Designing a minibinder against a DUF2124 family protein

A lone glutamate sits among the tyrosines, phenylalanines and leucines of one surface of a DUF2124 family protein from Candidatus Methanomethylicales. That surface is the site for an 86-residue helical minibinder. All the complexes here are computer models, and every binding outcome is a prediction drawn from them.

Target sequence: METMVEKGLVGLSRCFRTAVVKSNRSGRLLFVGTPYTCLPFAEFLTYSIRDLPLRPHFSPNGETDKIVELVDRKGYGYALGESFVGESFSIVVLLGGLAMPKSQVDPSDLKRKLSSVSALDCVIGVCFQGVMDKPEWRDTFKFKYFINAEISKVSLFEF

Starting binder: EEDKDEEIYGLKIYALIKLILYQALGLTEITKSFLKRWKKEFGDDKEFVDALKALPNKDNDKVIYYLKKNFPDNFNFFINLLLNID

Here is the predicted structure of the unmutated complex.
């Protein structure tokens, strides 16, 4: 059900914050995406929730042995900090770059990897132009929130 | 060799996206600091440095020209970001 419509990149930030606040979760948050294209979006989205009781982390392509915490760095904003080895991520955020044809990330394989560090009961999808709004992603991950940014419209869906 | 060229290509994509996103948040001081640090890292690539400078100066024609020339596979993605700053 579409519950929020916003505009632009600020609208993306607002939709993401709304989803995270509504989740009412604390602890550790894991962004999952491609290393160069998705990472700056994880850093950007972290800014919108910087006051919440969540410690954001990033996993390149779902590799659980390469998880790194995001920290606020002088002159850069949020950036990669220290490596993290652990589990119990209460929120998992899948970034749409994973669903791009050239990424070659298989959703079922990704779910298997992430199941080792999260119950996957609060999965948020964030994508541009519906690239992740596909059966293979929806059937594999039961998105609690799904954010889709099309040219001037950013929508939040709750499930 | 080729891995290093791919890493450099990826780091330039990262820097451009991050600068666009910080511009959308209105984080002008972080943008200036970021430009100073990346100019130091990639100063021998004048085209790239000029594109980084053009973003906060709102010289979109220079940015668009650079993106089309150097990142054709990502061009539509970057244009979508630029259109969604405000």
């Amino acid at each position: 059900m579409e519950t929020m419509v916003e505009k632009g990149l600020v609208g993306l930030s607002r939709c993401f914050r709304t989803a995270v606040v509504k989740s009412n979760r604390s602890g550790r948050l894991l962004f999952v995406g491609t290393p160069y294209t998705c990472l700056p979006f994880a850093e950007f989205l972290t800014y919108s929730i910087r006051d919440l009781p969540l410690r954001p982390h990033f996993s390149p392509n779902g590799e659980t042995d390469k998880i790194v915490e995001l920290v606020d760095r002088k002159g850069y904003g949020y950036a990669l900090g220290e490596s993290f080895v652990g589990e119990s991520f209460s929120i998992v955020v899948l970034l749409g770059g994973l669903a791009m044809p050239k990424s070659q990330v298989d959703p079922s394989d990704l779910k298997r990897k992430l199941s080792s560090v999260s119950a996957l009961d609060c999965v948020i999808g964030v994508c541009f132009q519906g690239v992740m709004d596909k059966p293979e992603w929806r059937d594999t991950f039961k998105f609690k929130y799904f954010i889709n940014a099309e040219i001037s419209k950013v929508s939040l869906f709750e499930f | 060799e080729e891995d290093k060229d791919e890493e450099i290509y990826g780091l330039k994509i990262y820097a451009l996206i991050k600068l666009i996103l910080y511009q959308a948040l209105g984080l002008t001081e972080i943008t200036k600091s970021f430009l100073k640090r990346w100019k130091k890292e990639f100063g021998d690539d004048k085209e790239f440095v000029d594109a980084l400078k053009a973003l906060p100066n709102k010289d979109n024609d220079k940015v668009i020209y650079y993106l089309k020339k150097n990142f054709p596979d990502n061009f539509n993605f970057f244009i979508n970001l630029l259109l969604n700053i405000d």

The binder's first helix lies across the target's Pro40, Phe41, Phe44 and that glutamate, Glu43. Its second helix meets target Tyr76, and its fifth reaches target Phe128. Each candidate carries mutations in the binder and is compared with the parent, the best design so far.

Q: What does Glu7→Asp/Ile20→Met/Leu25→Met do?

A: Predicted binding is reduced. Asp7 gains a hydrogen bond to target Tyr36, and Met25 lies against target Phe44 and Tyr47 as the leucine did. However, Met20 gives up a faint touch on target Leu9, and binder Leu81 trades Phe128 for Leu9. These small shifts point to no clear culprit.

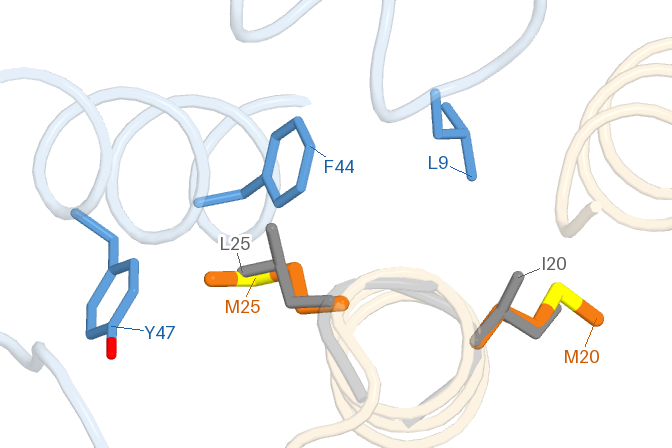
Leu25→Met and Ile20→Met near Leu9, Phe44 and Tyr47, with old side chains gray, new ones orange and target residues blue. Only one of the repeated predictions is pictured each time, with dashes for its possible hydrogen bonds; only those that persist from model to model count as bonds in the text.

Q: How does Leu21→Ala/Tyr22→Glu/Ala24→Thr fare?

A: The modelled interface deteriorates sharply. Binder Leu21 nestles among the target's Leu9, Pro40, Phe41 and Phe44, whereas alanine reaches only Phe44, probably leaving a hydrophobic gap. Glu22 loses the tyrosine's hydrogen bonds to the target backbone at Tyr76 and Tyr78. Thr24 adds contact with Phe44, evidently too little to compensate.

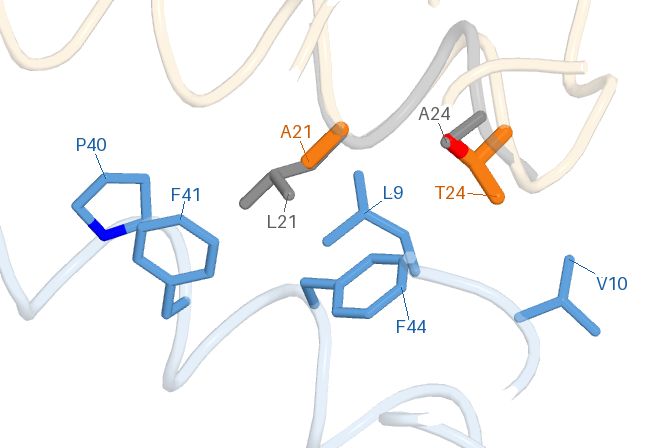
Leu21→Ala and Ala24→Thr beside target Leu9, Pro40, Phe41 and Phe44.

Q: What about Tyr22→Phe/Arg37→Val/Ile85→Met?

A: Predicted binding is improved, and this candidate becomes the parent. Without its hydroxyl, binder residue 22 gives up the backbone hydrogen bonds and settles against target Glu43, Phe44 and Tyr47. Val37 keeps the arginine's contact with target Tyr76, and Met85 still only grazes target Leu9. The new aromatic packing is a plausible cause, though the mutations are not tested separately.

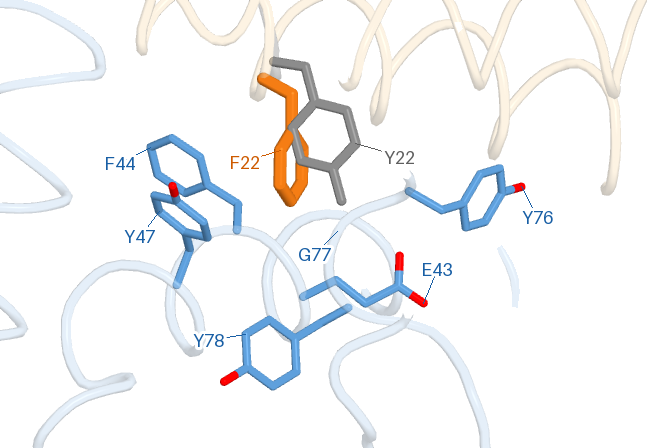
Tyr22→Phe among target Glu43, Phe44, Tyr47, Tyr76 and Tyr78.

Q: What follows from Asp3→Ser/Ile30→Leu/Phe75→Asn?

A: The set is predicted to be deleterious. Binder positions 3 and 75 make no lasting target contact before or after. Leu30 stays on the target's Gly75 to Gly77 stretch but loses Tyr47, and binder Phe22 loses its packing too, which may outweigh new contacts around target Tyr76.

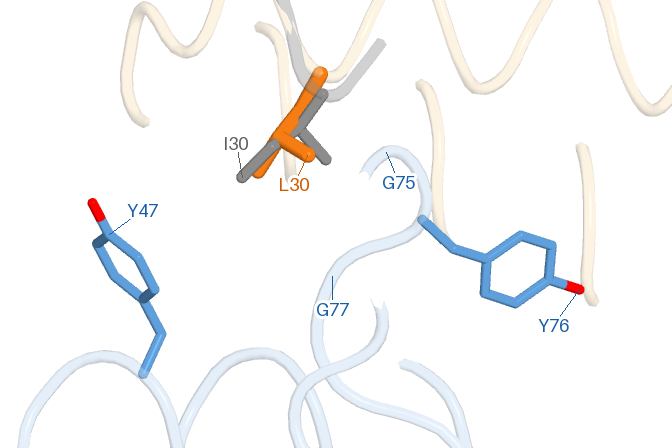
Ile30→Leu with target Tyr47, Gly75, Tyr76 and Gly77.

Q: How does Leu25→Ala/Ser33→Gly/Phe34→Gln compare?

A: The modelled interface improves, making this the new parent. Ala25 retreats from target Phe44, and Gly33 loses the serine's hydrogen bond to the backbone of target Gly75. Gln34 keeps the phenylalanine's contact with target Tyr76 and adds a hydrogen bond to its backbone. Binder Lys18 and Trp38 also close in on Tyr76, so a better fit around that tyrosine may explain the gain.

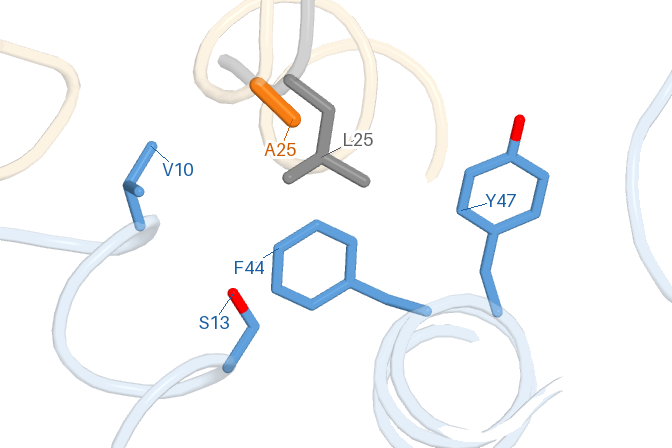
Leu25→Ala near target Val10, Phe44 and Tyr47.

Q: What happens with Leu11→Gln/Tyr14→Ile/Phe77→Glu?

A: Predicted binding is reduced. Binder Tyr14 spans target Tyr36, Leu39 and Pro40 and hydrogen-bonds to Glu43, while isoleucine keeps only Tyr36 and Pro40. Gln11 lets go of Tyr36, and Glu77 abandons the phenylalanine's place on target Thr37, Phe41 and Phe128. Polar side chains seem a poor match for these largely nonpolar surfaces.

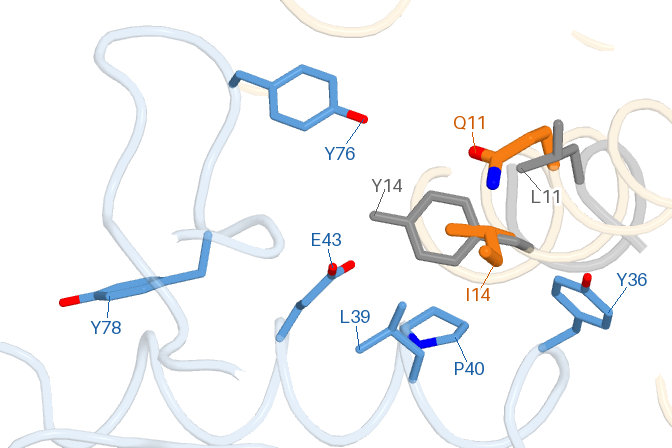
Tyr14→Ile and Leu11→Gln beside target Tyr36, Leu39, Pro40 and Glu43.

Q: What is the effect of Glu1→His/Asp73→Lys/Leu81→Met?

A: It is predicted to be neutral, and the parent stays. Binder residue 1 makes no stable target contact, and Asp73 only brushed target Lys102. Met81 holds target Phe41 but loses Phe128, suggesting some latitude in this hydrophobic side chain.

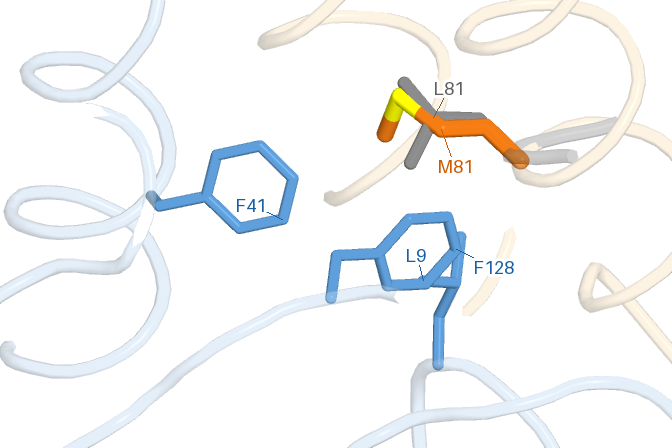
Leu81→Met with target Leu9, Phe41 and Phe128.

Q: And Tyr14→Gly/Ile20→Phe/Ala24→Val?

A: Predicted binding is greatly reduced. Gly14 has no side chain to cover the target's Tyr36 to Glu43 stretch, and glycine also tends to destabilize helices. Phe20 and Val24 both rest on target Leu9, but binder Asn84 loses its backbone hydrogen bond to that residue. The missing tyrosine ring is a likely contributor.

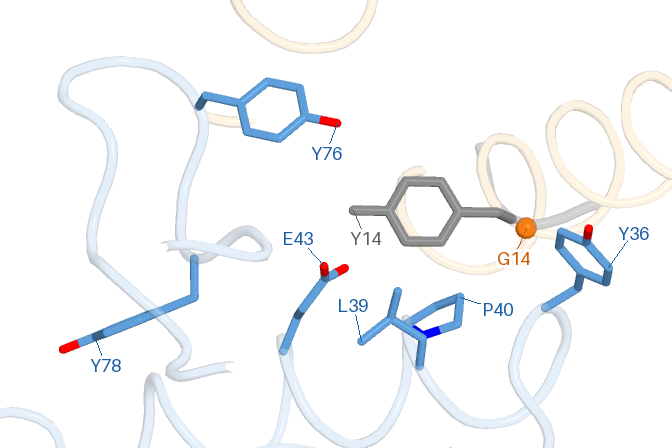
Tyr14→Gly opposite target Tyr36, Leu39, Pro40 and Glu43.

Q: Where does Leu21→Lys/Leu83→Ile/Asp86→Leu lead?

A: The modelled interface deteriorates severely, with no reliable placement of the binder. Binder residues 83 and 86 had no persistent target contacts, so suspicion falls on Lys21, which would bury a charge in the target's hydrophobic patch around Phe41 and Phe44.

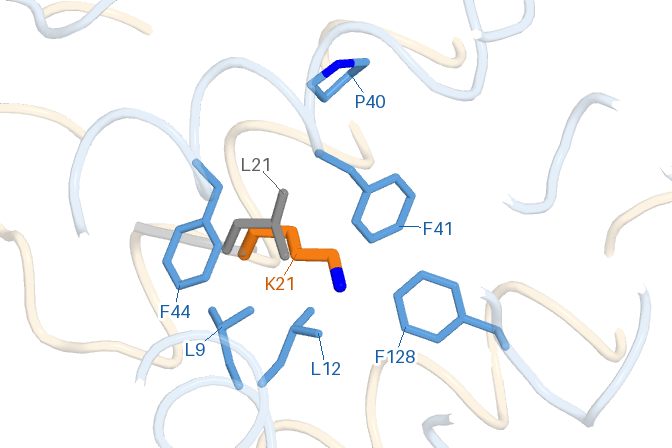
Leu21→Lys with target Leu9, Pro40, Phe41 and Phe44.

Q: What comes of Ile20→Met/Phe22→Ile/Ile30→Met?

A: The combination is predicted to be deleterious. Ile22 loses the ring's packing on target Glu43, Phe44 and Tyr47 and merely grazes Tyr76, so hydrophobicity alone may not suffice here. Met30 keeps the isoleucine's contacts and adds target Gly77, while Met20 drifts off target Leu9.

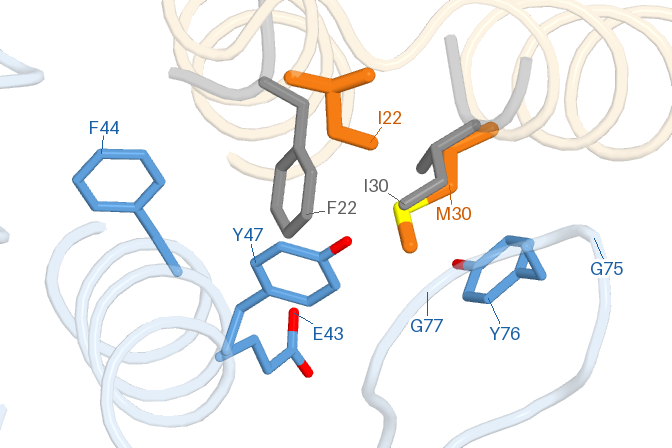
Ile30→Met and Phe22→Ile near target Phe44, Tyr47 and Tyr76.

Q: How does Glu7→Asp/Lys18→Arg/Ala24→Gly perform?

A: Predicted binding is reduced. Arg18 preserves the lysine's salt bridge to target Glu43 and gains a hydrogen bond to the backbone of target Tyr76, while binder Gln34 loses its own. Asp7 again bonds to target Tyr36. Gly24 loosens the contact with target Leu9 and may weaken the helix, but the contacts do not settle the cause.

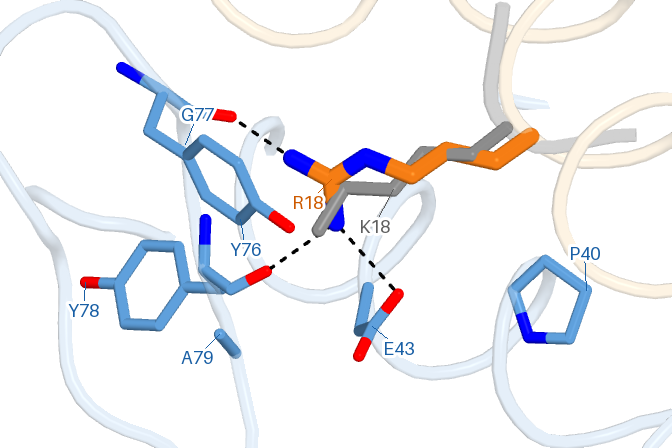
Lys18→Arg with target Glu43, Tyr76 and Tyr78.

Q: What does Leu21→Asp/Phe22→Ile/Leu27→His do?

A: It is predicted to be strongly deleterious, and the model finds no convincing binding position. The replaced binder residues covered the target's hydrophobic patch from Leu9 to Tyr47. The earlier candidate with Ile22 still docked, which suggests that Asp21 or His27 tips the balance. A buried carboxylate at 21 would be especially costly.

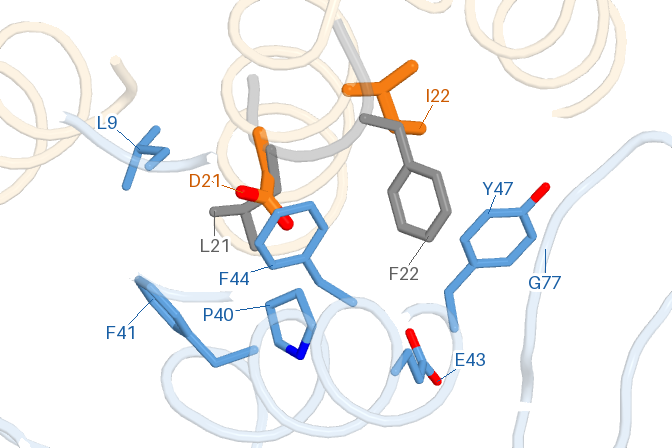
Leu21→Asp and Phe22→Ile, overlaid on the parent's pose, near target Pro40, Phe41, Phe44 and Tyr47.

Q: What about Leu21→Ala/Phe22→Tyr/Asp73→Met?

A: The modelled interface deteriorates. Ala21 again reaches only target Phe44. Tyr22 hydrogen-bonds to the target backbone at Glu43 and Tyr78 but leaves Tyr47, and Met73 makes no lasting contact. The under-filled space at binder position 21 is a likely factor.

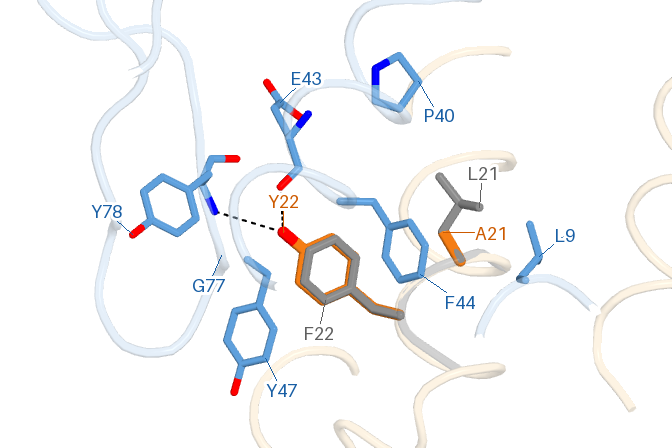
Phe22→Tyr and Leu21→Ala among target Pro40, Glu43, Phe44, Tyr47 and Tyr78.

Q: How does Tyr14→Ala/Lys18→Asp/Phe77→Gln fare?

A: Predicted binding is greatly reduced, and the binder shifts on the target. Asp18 replaces the salt bridge with a negative charge close to target Glu43, which should repel it. Ala14 retains only target Pro40, and Gln77 comes away from target Thr37, Phe41 and Phe128. All of these may contribute.

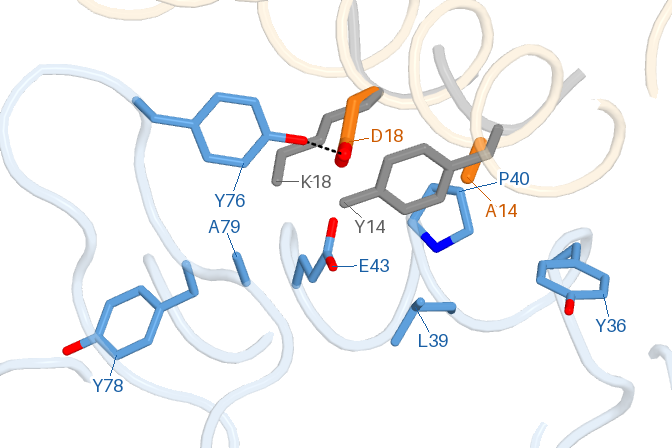
Lys18→Asp and Tyr14→Ala facing target Tyr36, Pro40 and Glu43.

Q: What happens with Tyr14→Met/Asp73→Trp/Asn84→Tyr?

A: The modelled interface deteriorates markedly. Met14 reaches target Tyr36 and Pro40 but loses Leu39 and the hydrogen bond to Glu43. Trp73, like the aspartate, only skims target Lys102. Tyr84 spreads over target Leu9, Phe128, Glu150 and Ile151 and bonds to Gln129, yet this wider footprint does not rescue the candidate.

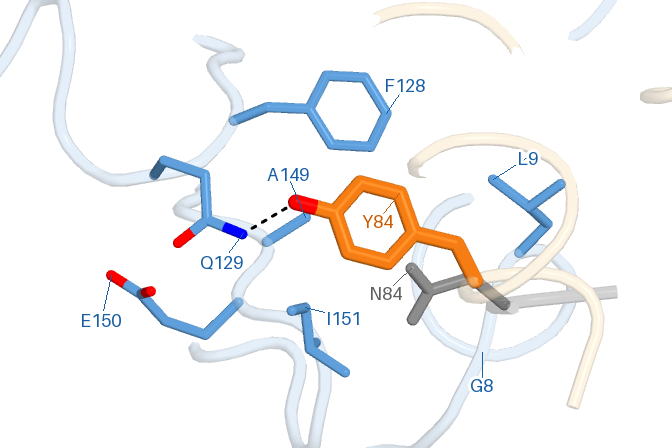
Asn84→Tyr with target Leu9, Phe128, Gln129, Glu150 and Ile151.

Q: What is the effect of Ile30→Leu/Trp38→Phe/Asn84→Lys?

A: Predicted binding is essentially unchanged, so the parent stays. Leu30 keeps target Tyr47 this time, while Phe38 largely loses the tryptophan's hold on target Tyr76. Lys84 preserves the backbone hydrogen bond to target Leu9 and adds one to the backbone of Glu150. Gains and losses may cancel.

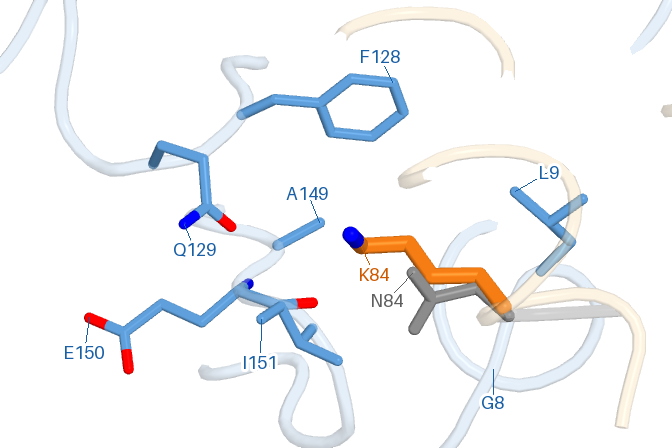
Asn84→Lys with target Gly8, Leu9, Ala149, Glu150 and Ile151.

The best design carries Tyr22→Phe/Arg37→Val/Ile85→Met and Leu25→Ala/Ser33→Gly/Phe34→Gln. Its predicted binding is greatly improved over the start, and its interface is modelled with confidence.

Final binder: EEDKDEEIYGLKIYALIKLILFQAAGLTEITKGQLKVWKKEFGDDKEFVDALKALPNKDNDKVIYYLKKNFPDNFNFFINLLLNMD

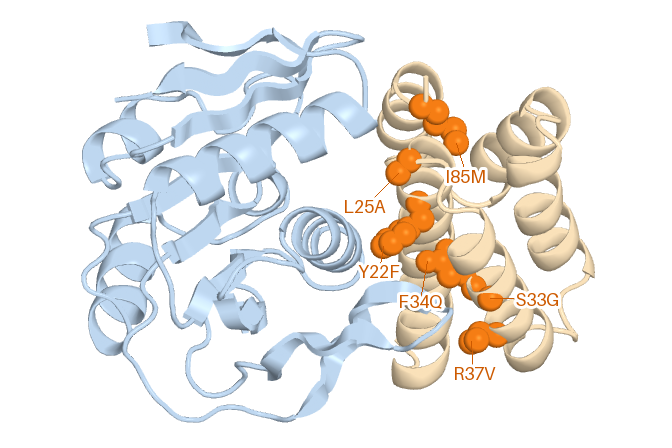
The final complex, with the target pale blue, the binder pale orange and side chains that differ from the start as orange spheres.

Since the mutations come in groups, the lessons for single positions are inferences. The predictions favor a first helix with leucine at 21, filling the target's Leu9, Pro40, Phe41 and Phe44 patch, and phenylalanine at 22, against Phe44 and Tyr47. They favor tyrosine at binder position 14 and a positive charge at 18, lysine in the best design, both engaging target Glu43.

Around this core, the models favor binder Gln34, Val37 and Trp38 gathered on target Tyr76, and hydrophobic side chains at binder positions 77 and 81 over target Phe41. Binder position 25 can be small, and 84 can vary while keeping its backbone bond to target Leu9. The predictions argue against shrinking or charging binder residue 21, removing the ring at 14 or 22, making 77 polar, or placing an acid beside the target's glutamate.